# Substitutions in a nanobody against a Chytriomycetaceae A/B barrel protein

A methionine on a helix marks the site examined here, a patch of helices, strands and loops on the stress-response A/B barrel domain-containing protein from Chytriomycetaceae.

Target sequence: MVLIHTVAFTQLETATEAQIDAASAALSALAQSIESVEKVYFGRTFTTQRAKGYTHQLVVHLRGKDDLDVYAKHPEHVSVIQNHMVRIFDTANALAMDFEC

Starting nanobody sequence: QVQLAETGGGLVQPGGARTLSCAASESYLVPANMGWYRQAPGKPRELVAEIMFVGTTKYGDSLKGRFTISRDNAANTVNLQMNNLAPEDTALYYCNAKAVSLVRAENYWGQGTQVTVSS

Co-folded model of the target and the binder:
Amino acid sequence: MVLIHTVAFTQLETATEAQIDAASAALSALAQSIESVEKVYFGRTFTTQRAKGYTHQLVVHLRGKDDLDVYAKHPEHVSVIQNHMVRIFDTANALAMDFEC
Amino acid sequence: QVQLAETGGGLVQPGGARTLSCAASESYLVPANMGWYRQAPGKPRELVAEIMFVGTTKYGDSLKGRFTISRDNAANTVNLQMNNLAPEDTALYYCNAKAVSLVRAENYWGQGTQVTVSS
Repeated sequence: MVLIHTVAFTQLETATEAQIDAASAALSALAQSIESVEKVYFGRTFTTQRAKGYTHQLVVHLRGKDDLDVYAKHPEHVSVIQNHMVRIFDTANALAMDFEC
Repeated sequence: QVQLAETGGGLVQPGGARTLSCAASESYLVPANMGWYRQAPGKPRELVAEIMFVGTTKYGDSLKGRFTISRDNAANTVNLQMNNLAPEDTALYYCNAKAVSLVRAENYWGQGTQVTVSS
């Protein structure tokens, strides 16, 4: 059983590629710093016609839905939001979708 | 459980000033957009001021120049300085926090604090 946690973001006009790269590294490190995080995928979409203005996608594999709240509140996850995500993405309008498989 | 505690309401004379304060109960809400809304009797709730975690502010259209929002992220508080108050500013003022969560939208409201400007 794995929880597929998906988030789509729109890049702010002021965001630089260096900031995006730093965020990518910080997100990837969550697989090592948060026990329930099995895998992290993050990238810019190469298809835009149906992307609804979103520019980037994050996919996180968690062990199950019971881990979702723990992940959301985990200090390492909060740190990535505070130090990276809010500065480069329109996080208020992010799209989040979750399912187990 | 998140709670928002508003203070600073009360009766004020026209032309007077008030500072409203709101404290959030949980420190994990530090990455939140916070603000003030108000509702006068028989009217819809309207935006007064909002301040983003990164400091960007937005004000309601009818309030330009009279109200100033600020925040203290270390104290997890947001303040609304209201100057030159008029009877039309009489309303129940609500604190709002929209958590910047990548998991789900978390949107919290205080119980409100009444500001009454006597004519």

Every structure and every effect on binding came from computer prediction, not measurement. Residues are numbered sequentially along each chain, not by an antibody scheme. Each round was compared with the reference, the best design up to that point. The first reference was the starting nanobody, which could not be placed reliably on the target.

## Round 1: P31N

The binder's Pro31, in CDR1, had no assignable contacts and became asparagine. Relative to the reference, this made a poorer predicted binder. The placement stayed uncertain, so contacts offered no explanation.

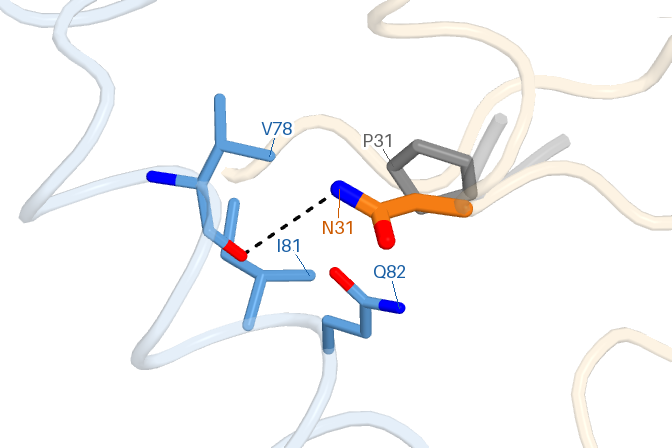
P31N, with the old side chain gray, the new one orange, and target Val78, Ile81 and Gln82 blue. Here and below, any dashes link polar atoms that lie close in one sampled model; the text follows the consensus of the predictions, so the two can differ.

## Round 2: P31F

The same proline became a large, aromatic phenylalanine. This binder was expected to bind less avidly than the reference. The added hydrophobic surface brought no dependable binding geometry.

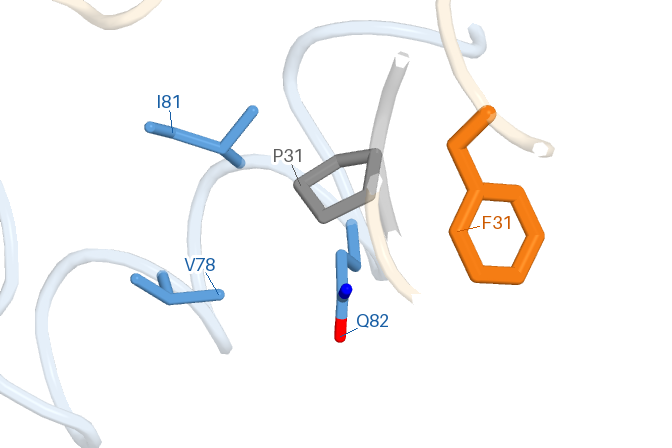
P31F beside target Val78, Ile81 and Gln82.

## Round 3: V100K

The binder's Val100, in CDR3 and without known partners, became lysine. The computed effect was unfavorable. The complex remained unsettled, leaving it unclear whether length or positive charge mattered.

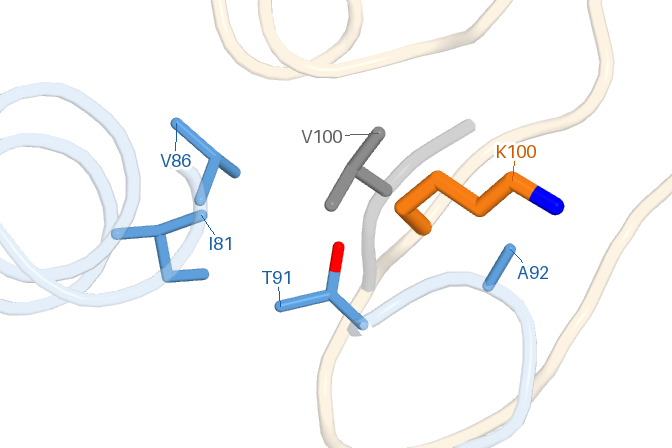
V100K with target Ile81, Val86, Thr91 and Ala92.

## Round 4: P31Q

Glutamine, a longer amide than asparagine, replaced the binder's unplaced Pro31. The change seemed to hurt predicted binding. Again, no contacts could be trusted.

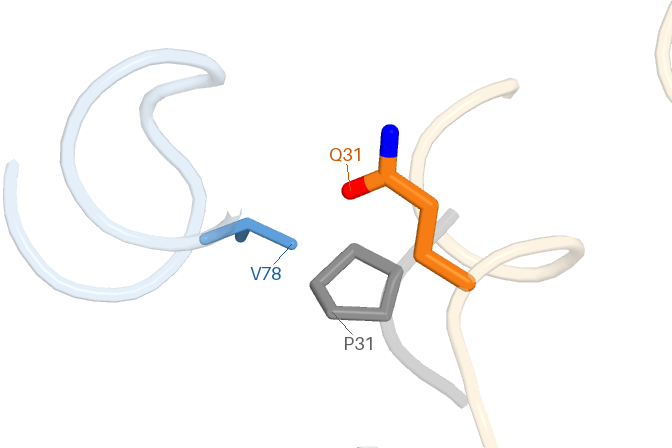
P31Q near target Val78, with the old binder laid onto the new pose.

## Round 5: P31A and R104H

The binder's Pro31 became alanine and its CDR3 Arg104 became histidine; neither had defined contacts. Predicted binding went down. No reliable placement emerged, and the two effects could not be separated. Every variant lacking Pro31 had fared worse, perhaps because its rigid ring helped shape CDR1.

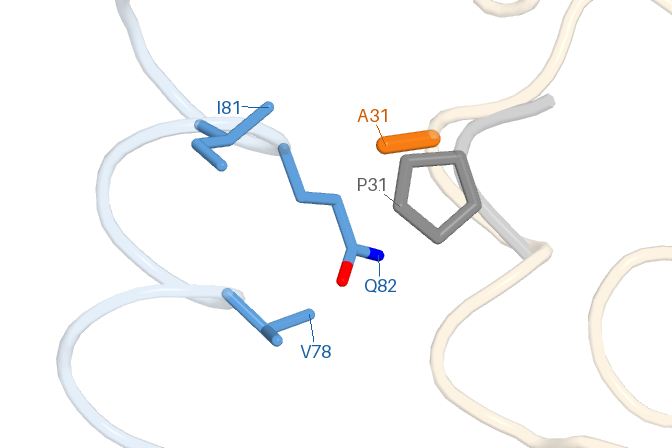
P31A with target Val78, Ile81 and Gln82.

## Round 6: Y28F and V30D

In the binder's still unplaced CDR1, Tyr28 lost its hydroxyl and Val30 became a charged aspartate. The pair made a poorer modelled binder than the reference. With the geometry still doubtful, neither substitution could be singled out.

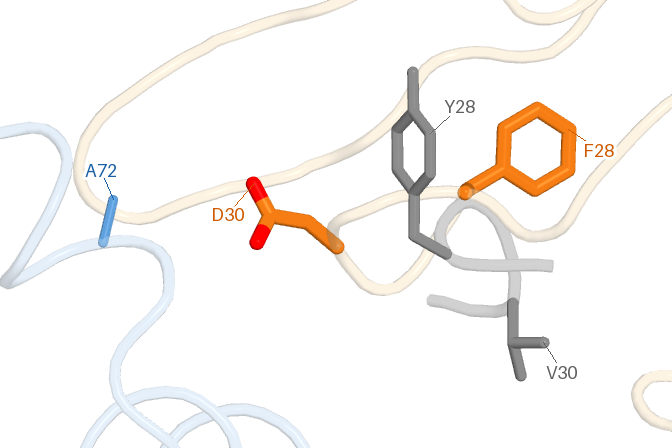
Y28F and V30D near target Ala72, with the old binder overlaid on the new pose.

## Round 7: Y28L

The binder's Tyr28, with no established partner, became leucine. This variant was expected to bind about as avidly as the reference and was not kept. Leu28 made no lasting contact with the target.

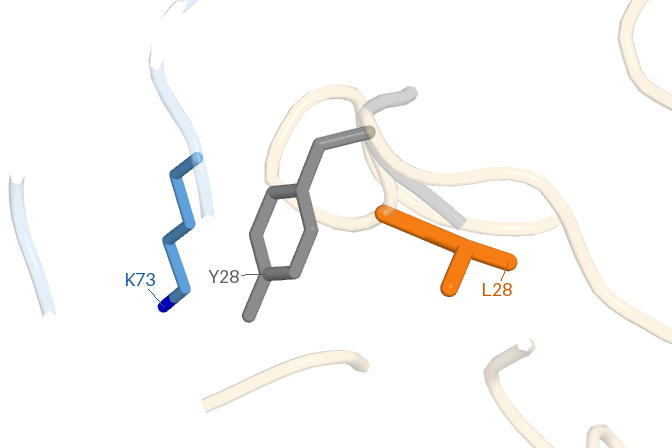
Y28L beside target Lys73.

## Round 8: V54M

The binder's Val54, in CDR2 and also without assigned contacts, became a longer, flexible methionine. The computed effect was roughly null. The placement remained uncertain, and the starting nanobody stayed the reference.

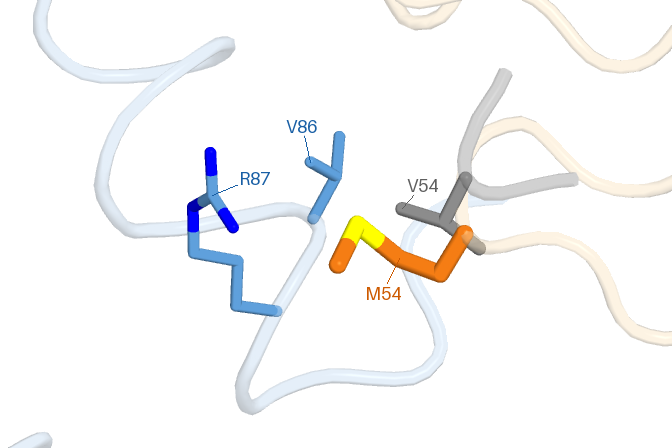
V54M with target Val86 and Arg87.

## Round 9: V100N

Asparagine replaced the binder's Val100, whose partners were still undefined. The change seemed to help predicted binding and was carried forward. Asn100 lay against Thr91 in a target loop and hydrogen-bonded to its backbone. A compact side chain may have fitted there where the long lysine had not.

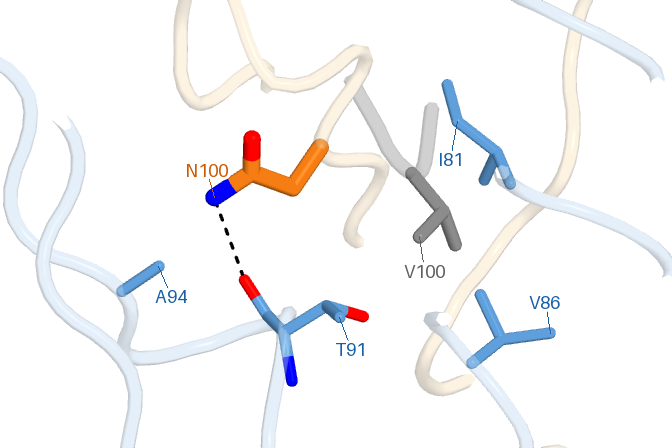
V100N with target Ile81, Val86, Thr91 and Ala94.

## Round 10: A105V

The binder's Ala105, in CDR3, had no consistent target contact and became valine. Predicted binding went up, and A105V joined V100N in the reference.

Val105 only grazed target Ala92, so the benefit was probably indirect. Binder Tyr28, Leu29 and Met52 gained contact with target Val78, Ile81 and Asp90, respectively. Meanwhile, binder Val30 left target Ile81 and Val86, and binder Ala32 left target Thr91.

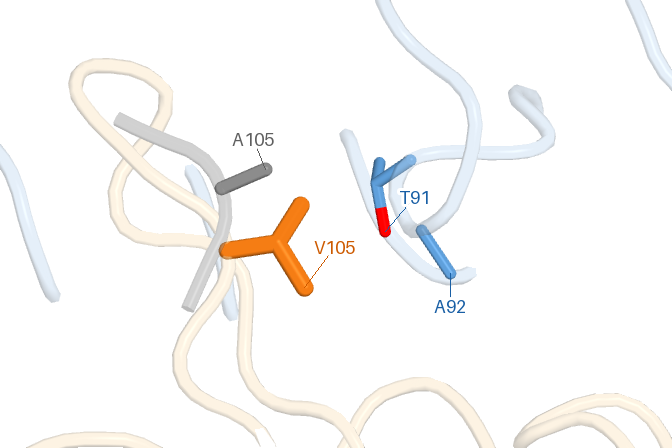
A105V beside target Thr91 and Ala92.

## Round 11: M52S

The binder's Met52, in CDR2, rested against target Leu12 and Asp90 and became serine. This made a poorer predicted binder than the reference. Ser52 held no stable contact, probably being too short to reach those loops. Binder Pro31 gained target Gln82, but binder Tyr28, Leu29 and Lys98 lost target Lys73, Ile81 and Ala92, respectively.

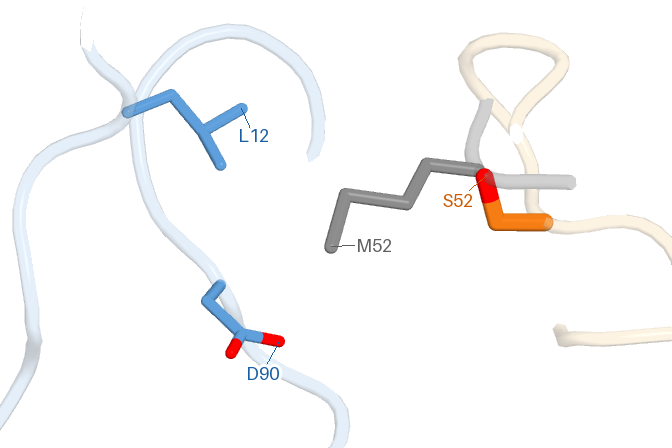
M52S with target Leu12 and Asp90.

## Round 12: S101Y

The binder's Ser101, in CDR3, brushed target Ala72, His77 and Ile81 and became tyrosine. The variant was expected to bind less avidly. Tyr101 pressed against target Ala72, Lys73 and Val78, while CDR1 exchanged partners, its Tyr28 losing target Lys73 and its Leu29 losing target Ile81. The ring may have competed with CDR1 for the same helical surface.

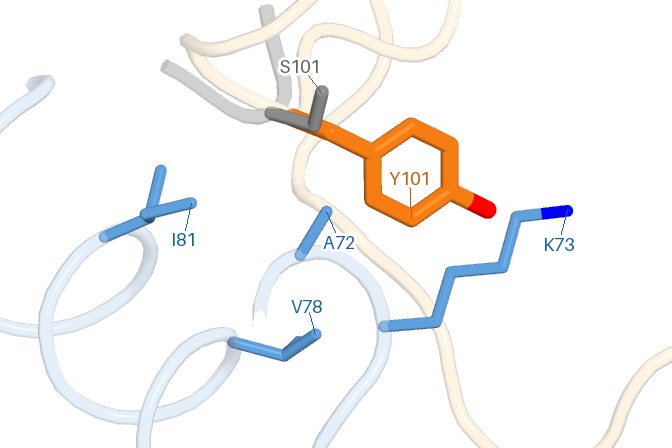
S101Y with target Ala72, Lys73, Val78 and Ile81.

## Round 13: V103T

The binder's Val103, in CDR3, sat against target Leu68 and Ala72 and became threonine. The computed effect was unfavorable. Thr103 kept only target Leu68, and the binder shifted, reversing the CDR1 and CDR2 contact changes of round 10. Threonine resembles valine in shape, so its hydroxyl probably suited this nonpolar patch poorly.

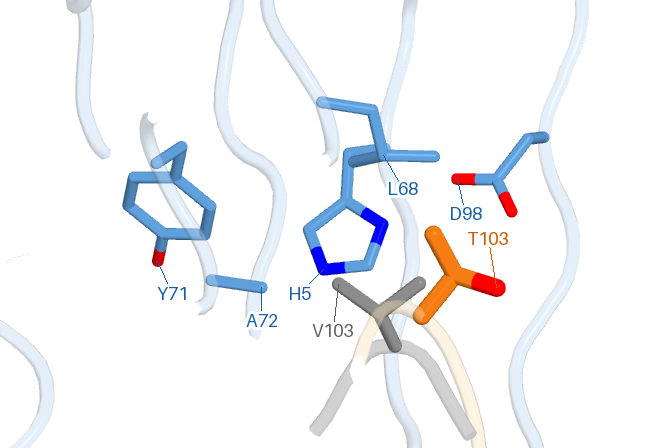
V103T with target His5, Leu68, Tyr71, Ala72 and Asp98.

## Round 14: N33V and F53V

Valines replaced the binder's CDR1 Asn33, which touched target Ala92, and CDR2 Phe53, which covered target Val86 and Arg87. The pair seemed to hurt predicted binding. Val33 merely skimmed Ala92, and Val53 kept only Val86. Binder Met52 and Lys98 also lost target Asp90 and Ala92, respectively. Reduced coverage was a plausible cause, though neither substitution was tested alone.

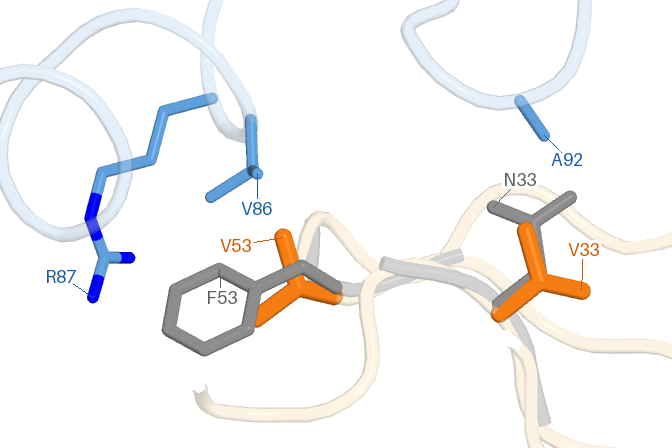
F53V and N33V with target Val86, Arg87 and Ala92.

## Round 15: V30L

The binder's Val30, then against target Gln82, became leucine. Predicted binding went down. Leu30 hardly reached Gln82, and binder Tyr28, Leu29 and Met52 lost target Val78, Ile81 and Leu12, respectively. Gains elsewhere, including binder Leu102 against target Met85, apparently did not compensate. The longer side chain may have unseated CDR1.

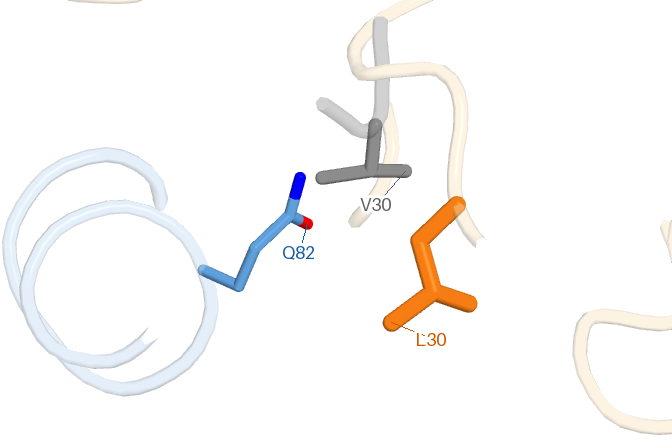
V30L beside target Gln82.

## Round 16: V54L and V103F

The binder's Val54, against target Leu12 and Arg87, became leucine, and its Val103, against target Leu68 and Ala72, became phenylalanine. Together they made a far poorer predicted binder, which could no longer be placed reliably. Crowding at position 103 was plausible, since position 54 had tolerated methionine. That was in an unplaced design, however, so the cause stayed unresolved.

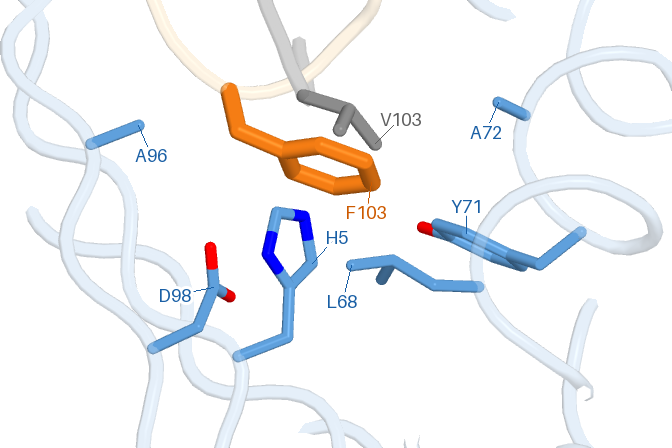
V103F with target His5, Leu68, Tyr71, Ala72, Ala96 and Asp98.

## Round 17: L29Y

The binder's Leu29, in CDR1, lay on target Val78 and Ile81 and became tyrosine. This variant was expected to bind less avidly. Tyr29 traded those contacts for a backbone hydrogen bond with target Gln82. Binder Val30 and Pro31 found new partners, while binder Tyr28 lost target Lys73 and Val78. The bond apparently did not repay the rearranged packing.

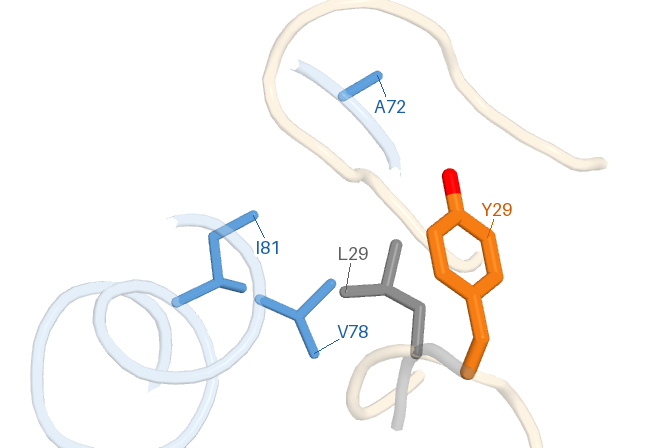
L29Y with target Ala72, Val78 and Ile81.

## Round 18: Y28S and N100V

The binder's Tyr28, against target Lys73 and Val78, became serine, and its Asn100, hydrogen-bonded to target Thr91, reverted to valine. The computed effect was strongly favorable, and both were kept.

Ser28 still touched target Lys73, and Val100 rested on target Thr91 without the hydrogen bond. Binder Leu29 lost target Ile81, but binder Val30 gained target Ile81 and Val86, and binder Leu102 reached target Leu58 on a strand. A smaller residue at position 28 may have let the loops seat more deeply. Neither substitution was isolated here, and asparagine's earlier advantage suggested that the preference at position 100 could depend on context.

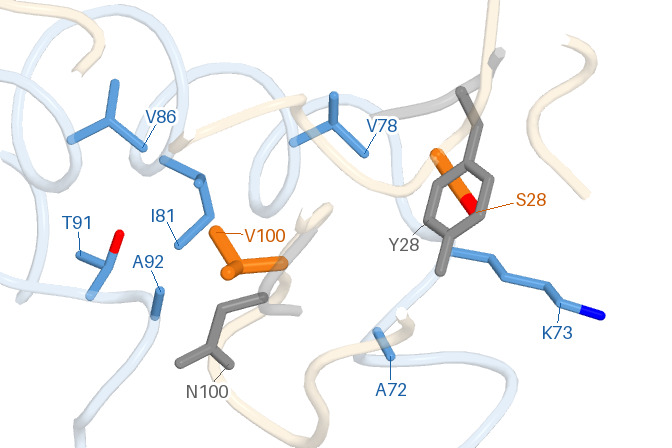
N100V and Y28S with target Ala72, Lys73, Val78, Ile81, Val86, Thr91 and Ala92.

## The final design

The round 18 design was the best overall, with a confidently modelled interface and far better predicted binding than the start. Because position 100 had reverted, it differed from the start only by Y28S and A105V.

Final sequence: QVQLAETGGGLVQPGGARTLSCAASESSLVPANMGWYRQAPGKPRELVAEIMFVGTTKYGDSLKGRFTISRDNAANTVNLQMNNLAPEDTALYYCNAKAVSLVRVENYWGQGTQVTVSS

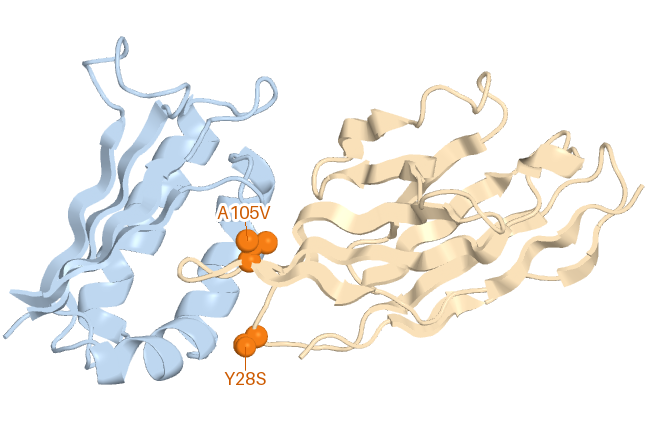
The whole final complex, with the target pale blue, the binder pale orange, and the Y28S and A105V side chains as orange spheres.

## What this target wants from a binder

The predictions favored a largely hydrophobic interface with closely matched side-chain sizes. In CDR3, Leu102 nestled among target Phe9, Leu58, His77, Ile81 and Met85 and made backbone hydrogen bonds with target His5 and His77, although it was never varied. Beside it, the compact, nonpolar Val103 suited target Leu68, Tyr71 and Ala72. Binder Val100 and Lys98 met target Thr91 and Ala92, respectively, and valine was preferred to alanine at binder position 105.

In CDR2, the favored design used hydrophobic Met52, Phe53 and Val54 to cover target Leu12, Val86, Arg87 and Asp90. In CDR1, it combined a small Ser28 at target Lys73 with Val30 against target Ile81, Gln82 and Val86, and it retained Pro31.

The predictions argued against shortening binder Met52 to serine, enlarging binder positions 29, 30 or 101, putting lysine at 100, or adding polarity, and possibly bulk, at 103. New contacts at a substituted residue did not guarantee better predicted binding, since its neighbors often lost theirs.